Mutating an antibody Fv against a Sinorhizobium NUDIX hydrolase domain-containing protein

Target sequence: MSPDAQKVLIYATWRGSLLVFDEPDFPEIELQVPGGTIEPGESPEGAARREFFEETGLTLPDTATQFATRDFRYGKGDREICHRRHYFHVALEGEQRQT

Starting Fv, numbered sequentially along each chain: VH: QVQLVQSGAEMKKPGASVKVSCKASGYTITKYNLHWVRQAPGQGLEWMGWINRKSGNTNYAQKFQDWVTMTRDTSINTAYMELRLRSDDTAVYYCARLVFTDDFPSFADWGQGTLVTVSS VL: DIQMTQSPSFLSASVGDRVTITCRASQGIGTYLAWYQQKPGKAPKLLIYAASSLARGVPSRFGGSGSGTEFTLTISSLQPEDFATYYCQQLYKLPSTFGPGTKVEIK

This is the structural model for those sequences.
């Protein structure tokens, strides 16, 4: 069964802290990591790079790795929505200086 | 077809503010980050800042921090750049759409520019 | 901030000449570099993204190369419509920065 959307999520760490953002236009949503929908013709890696730059103004280092893919399901009205999530991790220490 | 249409030329005095609009057509402004760039007469291009497509968060070049405000009205698909003017702020001001092609960023689409003239 | 420089600042060449413009970054930017053409009174127009990839509709006489800190824009056979100023731009990290420009005049 094909997912309704594919998403990337980037867990970027700096000295043991996780980079997170809020959504001021949607205040009920808790703090989130950089991420978003994979667009048509885009690879998960390309989407991760694009979303990271769009959220942080930084280029995702080449050392970033995808560590999981999971289907996330939730109800919306009387139907079930399925999002396929691609999870990436990168440590930001030192890596920015080598790119 | 993507177009960015900016408001018309302005003439202002130092200390006044100007608010330049950038109306997008052919796409929805919540889909792409929008950047602002200026060019003083006979000079090069200078990045001013951007507004994030999803959150509406902004980031400004240090030079413009405390002087510029970038906003948007998603109901009319329009972005704004407001600048508190100093005597050296005469320039053409551009909005530009950030696009990723083959996983690489560029400013693929530009507004036509808005001349702001600051005269004492 | 990443400083961008260009050389030469100005050049004059004949129709049919090969023209080379150099752009340098103050730190490594991979291939996160774009080139723009700007004619008087007009907005910049994207020519090259990713250091070497031609934007849609750009003539094949334009080419880009380089990575890291040194980049070139080449026009293999200069045409009359190529009279313009050319800018490089890094989009590796914000604040994004442009080179100071290279003005190309046709003899």
């Amino acid at each position: 069964m094909s997912p309704d959307a594919q998403k990337v999520l980037i867990y970027a760490t700096w000295r043991g802290s996780l980079l997170v953002f809020d959504e001021p236009d949607f205040p009920e949503i808790e703090l989130q990591v950089p991420g978003g929908t994979i667009e048509p013709g885009e690879s998960p890696e390309g989407a991760a790079r694009r979303e990271f730059f769009e959220e942080t103004g930084l280029t995702l280092p080449d050392t970033a790795t995808q560590f999981a893919t999971r289907d996330f399901r939730y109800g919306k009205g009387d139907r079930e929505i399925c999002h396929r999530r691609h999870y990436f991790h990168v440590a930001l220490e030192g890596e920015q200086r080598q790119t | 077809q993507v177009q960015l249409v900016q408001s018309g030329a302005e003439m202002k005095k130092p200390g006044a503010s100007v608010k330049v609009s950038c109306k997008a057509s052919g796409y929805t402004i919540t889909k792409y980050n929008l950047h602002w760039v200026r060019q003083a007469p006979g000079q090069g291009l200078e990045w001013m800042g951007w507004i994030n497509r999803k959150s509406g968060n902004t980031n400004y070049a240090q030079k413009f921090q405390d002087w510029v405000t970038m906003t948007r009205d998603t109901s009319i698909n329009t972005a704004y750049m407001e600048l508190r003017l100093r005597s050296d702020d005469t320039a053409v001001y551009y909005c530009a759409r950030l696009v990723f092609t083959d996983d690489f960023p560029s400013f693929a689409d530009w507004g036509q520019g808005t001349l702001v003239t600051v005269s004492s | 901030d990443i400083q961008m420089t260009q050389s030469p600042s100005f050049l004059s060449a004949s129709v049919g000449d090969r023209v080379t413009i150099t752009c340098r970054a103050s730190q490594g930017i991979g291939t996160y570099l774009a080139w723009y053409q700007q004619k008087p009174g007009k907005a910049p127009k994207l020519l090259i993204y990713a250091a070497s990839s031609l934007a849609r509709g750009v003539p094949s006489r334009f080419g880009g190369s380089g990575s890291g800190t040194e980049f070139t824009l080449t026009i293999s056979s200069l045409q009359p419509e190529d009279f313009a100023t050319y800018y490089c731009q890094q989009l590796y990290k914000l604040p994004s920065t442009f080179g100071p420009g290279t003005k190309v005049e046709i003899k």

All complexes here are computer models, and every binding outcome is a prediction drawn from them, not a measurement.

The first mutant combines heavy-chain F100W with light-chain G28V, L91V and L94R, and predicted binding is much weaker than for the starting design, which remains the incumbent. Originally, heavy-chain Phe100 lies against the target's helical Arg50, Phe53 and Glu54, while light-chain Leu94 touches target Phe53 and shares a backbone hydrogen bond with target Gly57. The mutant cannot be placed reliably, so its own contacts are unknown.

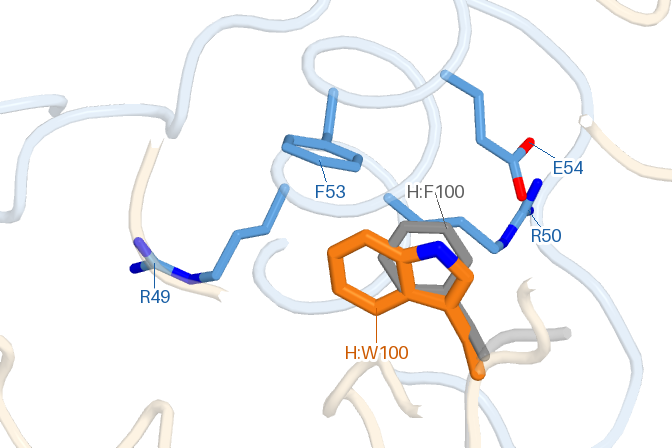
Heavy-chain F100W beside target Arg50, Phe53 and Glu54, with the old side chain gray, the new one orange and target residues blue. These views use one predicted model apiece and draw its polar contacts as dashes; the discussion ignores those that don't recur across predictions.

With heavy-chain N33Q and R53H and light-chain Y32M and Y92F, the modelled interface deteriorates. Heavy-chain Gln33 and light-chain Phe92 preserve their predecessors' contacts. Heavy-chain His53, however, loses the arginine's salt bridges to target Glu51 and Glu54, and light-chain Met32 loses the tyrosine's hydrogen bond to target Arg49 and most of its contact with target Thr59. These losses plausibly explain the decline.

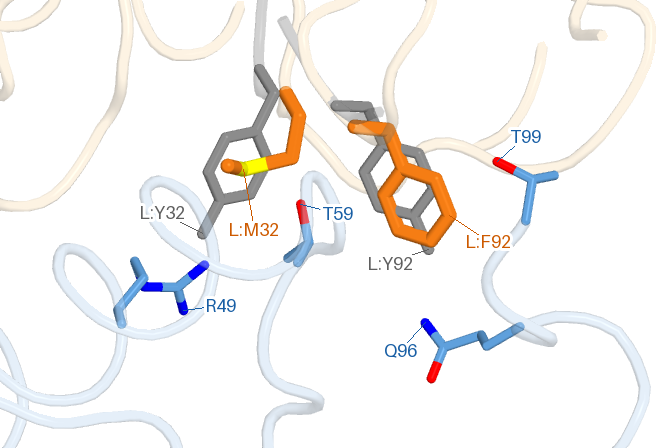
Light-chain Y92F and Y32M near target Arg49 and Thr59.

Heavy-chain L98I with light-chain G28L, Y32N and L91M is predicted to be harmless but no help, so the incumbent stays. Heavy-chain Ile98 covers target Phe53 as leucine did, and light-chain Asn32 keeps the hydrogen bond to target Arg49 while giving up packing against target Thr59. Light-chain positions 28 and 91 still contribute little. The backbone of heavy-chain Asp103 gains a hydrogen bond to target Arg49.

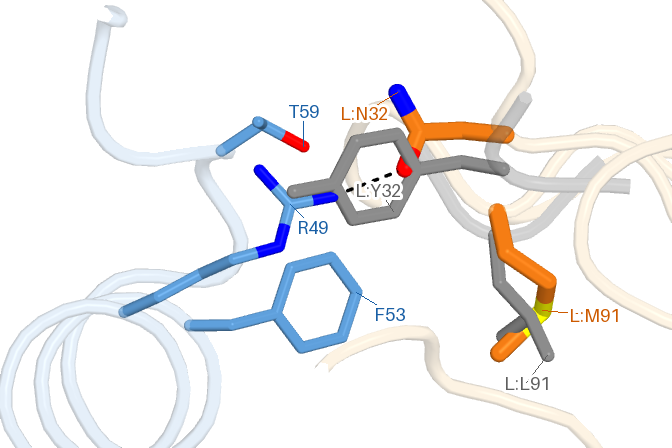
Light-chain Y32N and L91M with target Arg49, Phe53 and Thr59.

Predicted affinity falls sharply for heavy-chain F100A with light-chain Y32Q, Y92A and L94Y, and no dependable binding geometry emerges. The alanines remove rings that rested on the target's helix and on its loop residue Thr59. Lost packing is a reasonable suspect, though no mutation is isolated.

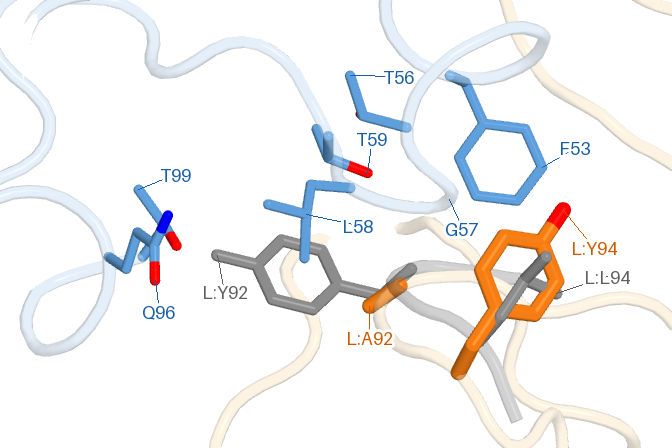
Light-chain Y92A and L94Y, overlaid on the incumbent's pose, near target Phe53, Gly57 and Thr59.

Heavy-chain N33R with light-chain G28D, Y32W and L94V is computed to be strongly unfavorable. In the incumbent, heavy-chain Asn33 in CDR-H1 hydrogen-bonds to the backbone of target Glu54. Arginine could complement that residue's charge but is far longer, and the model is too uncertain to show whether it fits.

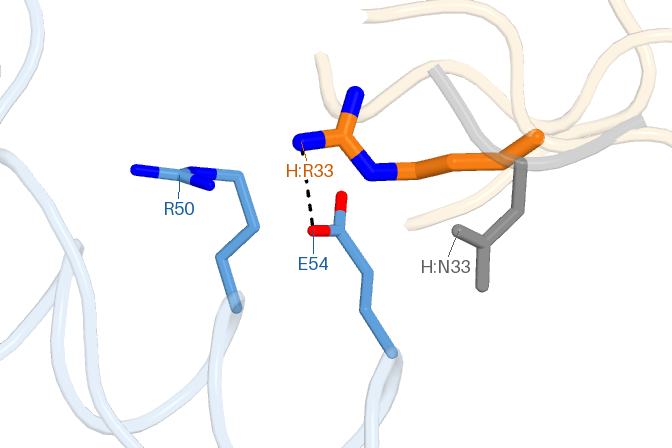
Heavy-chain N33R near target Arg50 and Glu54.

The next mutant carries heavy-chain R53Q and S55I with light-chain L91F and Y92Q. Predicted binding is far weaker, with no trustworthy placement. Neutral glutamine cannot reproduce the salt bridges of heavy-chain Arg53, and the light chain also loses a ring beside target Thr59. Either could matter.

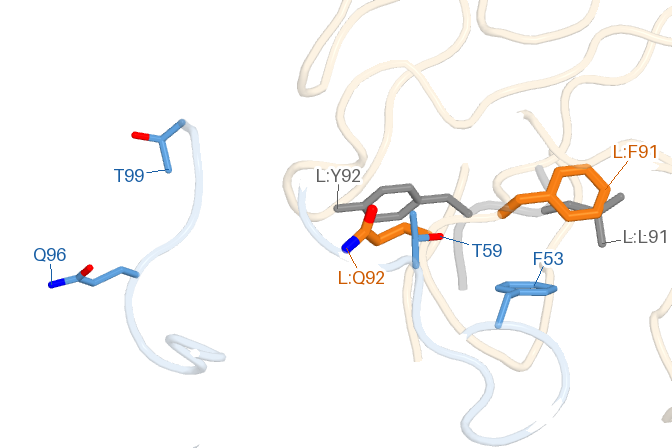
Light-chain Y92Q and L91F near target Phe53 and Thr59.

For heavy-chain S55K, N57Q and F100T with light-chain G28Y, the modelled interface deteriorates severely and the docking is unresolved. Three of the replaced residues had little or no contact with the target. That casts suspicion on heavy-chain F100T, since threonine offers the target helix much less surface than phenylalanine.

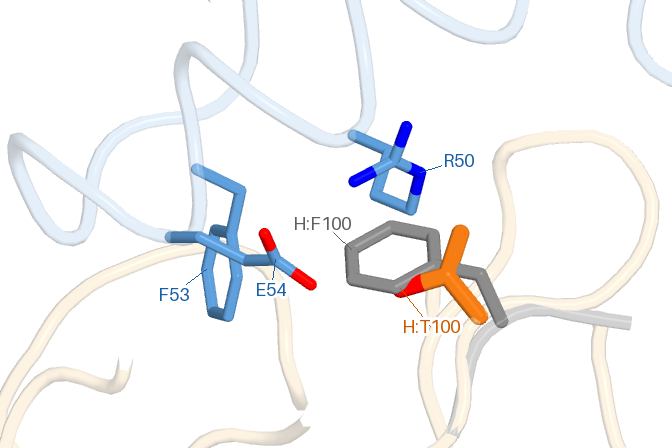
Heavy-chain F100T, superimposed on the incumbent's pose, with target Arg50, Phe53 and Glu54.

Heavy-chain K54H, N57Y and D103Y with light-chain Y92S is predicted to be very harmful, leaving no credible arrangement to inspect. The incumbent's heavy-chain Lys54 in CDR-H2 pairs with target Glu51 and Glu55 and hydrogen-bonds to the backbone of target Gly35. A shorter, mostly neutral histidine is unlikely to do all that. Removing heavy-chain Asp103 from beside the like-charged target Glu42 does not rescue the combination.

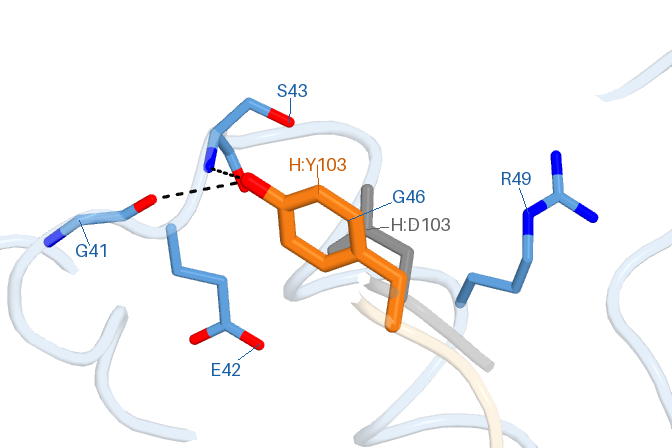
Heavy-chain D103Y near target Glu42, Gly46 and Arg49.

Combining heavy-chain L98G, F100W and D103S with light-chain Y92A makes predicted affinity fall steeply. Glycine deletes the CDR-H3 side chain that leaned on target Phe53, and alanine trims the one against target Thr59. With the binding mode uncertain, the tryptophan's own effect cannot be read.

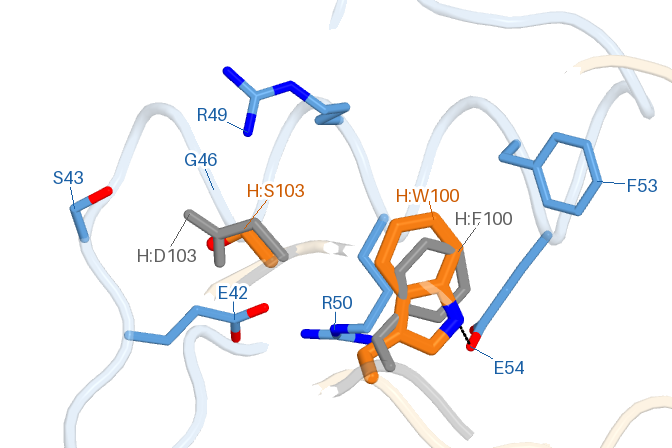
Heavy-chain F100W and D103S with target Gly46, Arg49, Arg50, Phe53 and Glu54.

Predicted binding is much weaker with heavy-chain L98R and D103N and light-chain Y32I and L94Y, and the complex is poorly defined. Arginine puts a charge where leucine made a nonpolar contact with target Phe53, while isoleucine has no side-chain group to hydrogen-bond with target Arg49. Both are possible costs.

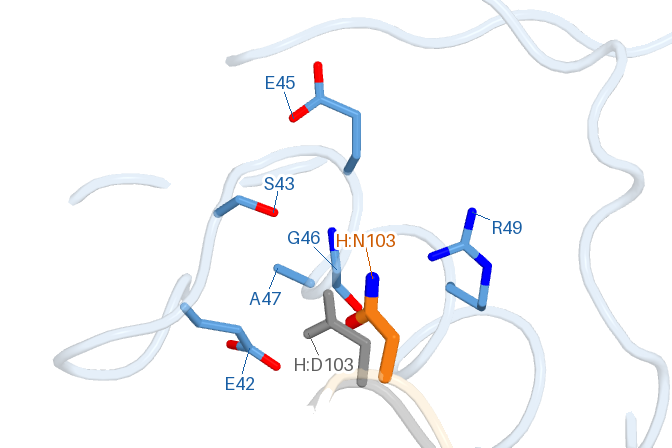
Heavy-chain D103N, laid over the incumbent's pose, near target Glu42, Gly46 and Arg49.

With heavy-chain F100W and F107L and light-chain Y32R and K93N, the modelled interface improves, and this mutant becomes the incumbent. Heavy-chain Trp100 keeps the phenylalanine's packing and adds a hydrogen bond to target Glu54, something its indole NH makes possible. Light-chain Arg32 now hydrogen-bonds to target Thr59 instead of target Arg49, whose like charge stays close. Light-chain Asn93 retains contact with target Leu58 and adds a hydrogen bond to the target Thr59 backbone.

Heavy-chain Leu107 has no steady target contact, but heavy-chain Trp50 settles against target Phe53 and Gly57 as light-chain Leu94 leaves that phenylalanine. The added hydrogen bonds may drive the gain. F100W also appeared in two much poorer mutants, so the credit belongs to the set.

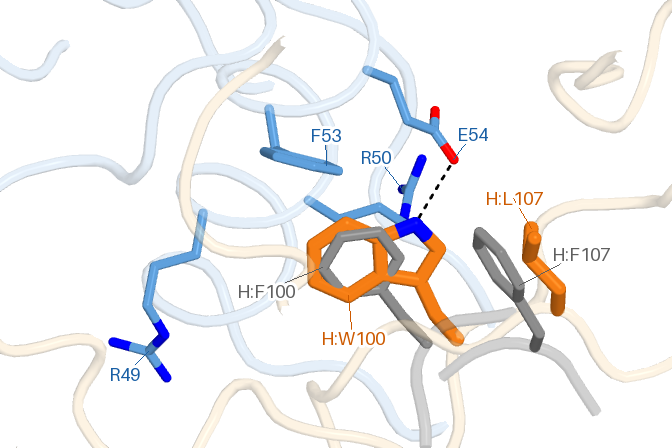
Heavy-chain F100W and F107L, with target Arg49, Arg50, Phe53 and Glu54.

Adding heavy-chain S55Y and N57L and light-chain R32K and Y92N is computed to be highly unfavorable. Heavy-chain Tyr55 reaches target Glu55, but neighboring Lys54 loses its salt bridge to target Glu51, and heavy-chain Leu57 makes no steady contact. Light-chain Lys32 and Asn92 both hydrogen-bond to target Thr59 without packing against it, and light-chain Asn93 loses both its contacts. Hydrogen bonds alone seem a poor substitute for a close fit on this loop.

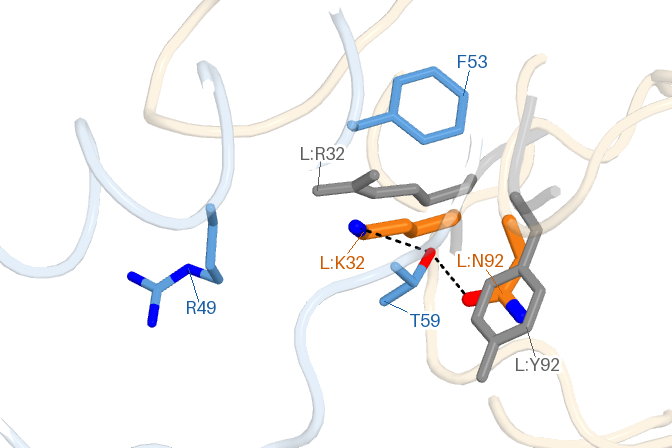
Light-chain Y92N and R32K with target Arg49, Phe53 and Thr59.

Heavy-chain Y32H, S55R and F104S with light-chain L94K is predicted to be helpful, and all four mutations pass into the new incumbent. Heavy-chain Ser55 only grazed the target. Arg55 forms salt bridges with target Glu23 and Glu55, packs against target Phe21, and hydrogen-bonds to target Gln32 and the backbone of target Val33. Its reach and branched, charged tip appear suited to this acidic patch, making it the likeliest contributor, although it is not tested alone.

Heavy-chain positions 32 and 104 remain without steady contacts, and light-chain Lys94 keeps the backbone bond to target Gly57. Heavy-chain Pro105 gains packing on target Phe53 as heavy-chain Trp50 shifts toward target Thr56. Heavy-chain Trp100 loses its hydrogen bond to target Glu54, so that bond seems dispensable.

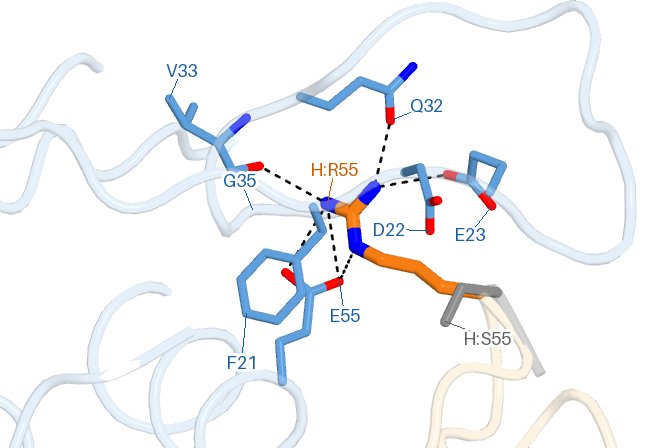
Heavy-chain S55R among target Phe21, Glu23, Gln32, Val33 and Glu55.

Predicted affinity falls with heavy-chain N33K, N52S and K54S and light-chain K94N. Heavy-chain Lys33 still bonds to the target backbone, and light-chain Asn94 holds target Gly57 as before. The short heavy-chain serines, however, give up the Asn52 hydrogen bond to the target Glu54 backbone and both Lys54 salt bridges, and heavy-chain Arg55 loses some packing. The damage probably lies in CDR-H2.

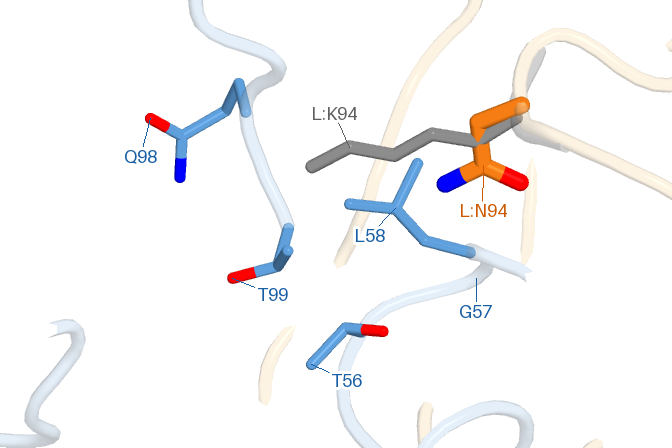
Light-chain K94N beside target Thr56, Gly57 and Leu58.

Heavy-chain N33H, G56V and P105L with light-chain N93D gives far weaker predicted binding and no reliable orientation. Replacing glycine and proline may reshape two heavy-chain loops. At light-chain position 93, aspartate lacks the amide NH2 that may have bonded to the target Thr59 backbone. These causes cannot be separated.

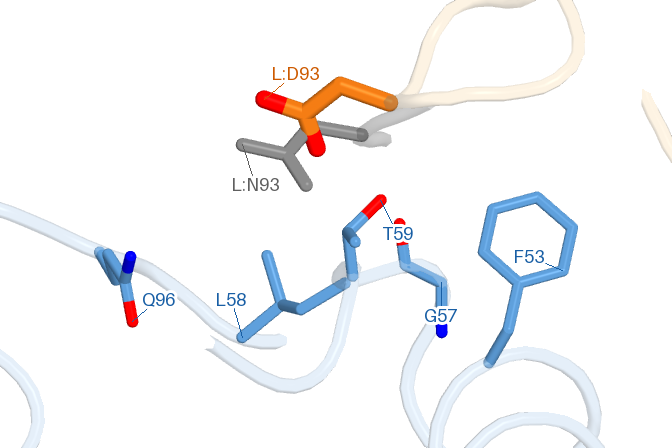
Light-chain N93D near target Leu58 and Thr59.

The best design therefore carries heavy-chain Y32H, S55R, F100W, F104S and F107L with light-chain Y32R, K93N and L94K. Its predicted binding is much stronger than the starting design's, though confidence in the modelled interface is only moderate.

Final sequence: VH: QVQLVQSGAEMKKPGASVKVSCKASGYTITKHNLHWVRQAPGQGLEWMGWINRKRGNTNYAQKFQDWVTMTRDTSINTAYMELRLRSDDTAVYYCARLVWTDDSPSLADWGQGTLVTVSS VL: DIQMTQSPSFLSASVGDRVTITCRASQGIGTRLAWYQQKPGKAPKLLIYAASSLARGVPSRFGGSGSGTEFTLTISSLQPEDFATYYCQQLYNKPSTFGPGTKVEIK

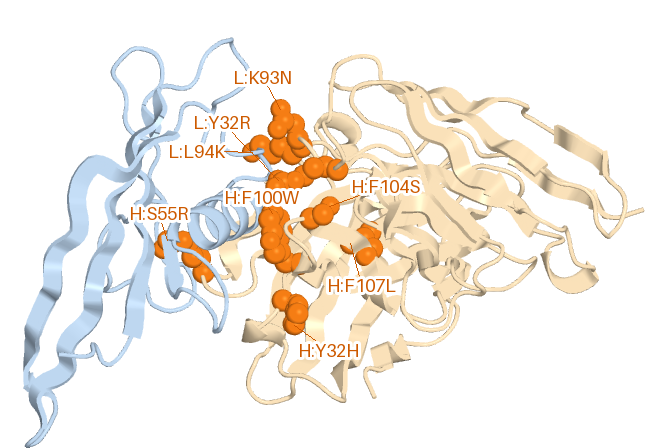
The final complex, with the target pale blue, the binder pale orange and side chains that differ from the start as orange spheres.

Against this target, the predictions favor long, positive side chains at heavy-chain positions 53, 54 and 55, facing target Glu23, Glu51, Glu54 and Glu55. Framework heavy-chain Arg72 adds a salt bridge to target Asp25, and heavy-chain asparagines 33 and 52 hold the target Glu54 backbone. The target helix around Phe53 suits a large aromatic at heavy-chain position 100, supported by Pro105 and a branched nonpolar residue at 98, while heavy-chain Asp103 pairs with target Arg49. The target loop from Gly57 to Thr59 suits backbone hydrogen bonds from CDR-L3, a ring at light-chain position 92, and hydrogen-bonding side chains at light-chain 32 and 93.

The predictions argue against neutralizing heavy-chain 53 or 54, shrinking heavy-chain 100, or removing the ring at light-chain 92. Because the mutations always come in groups, each of these preferences remains an inference.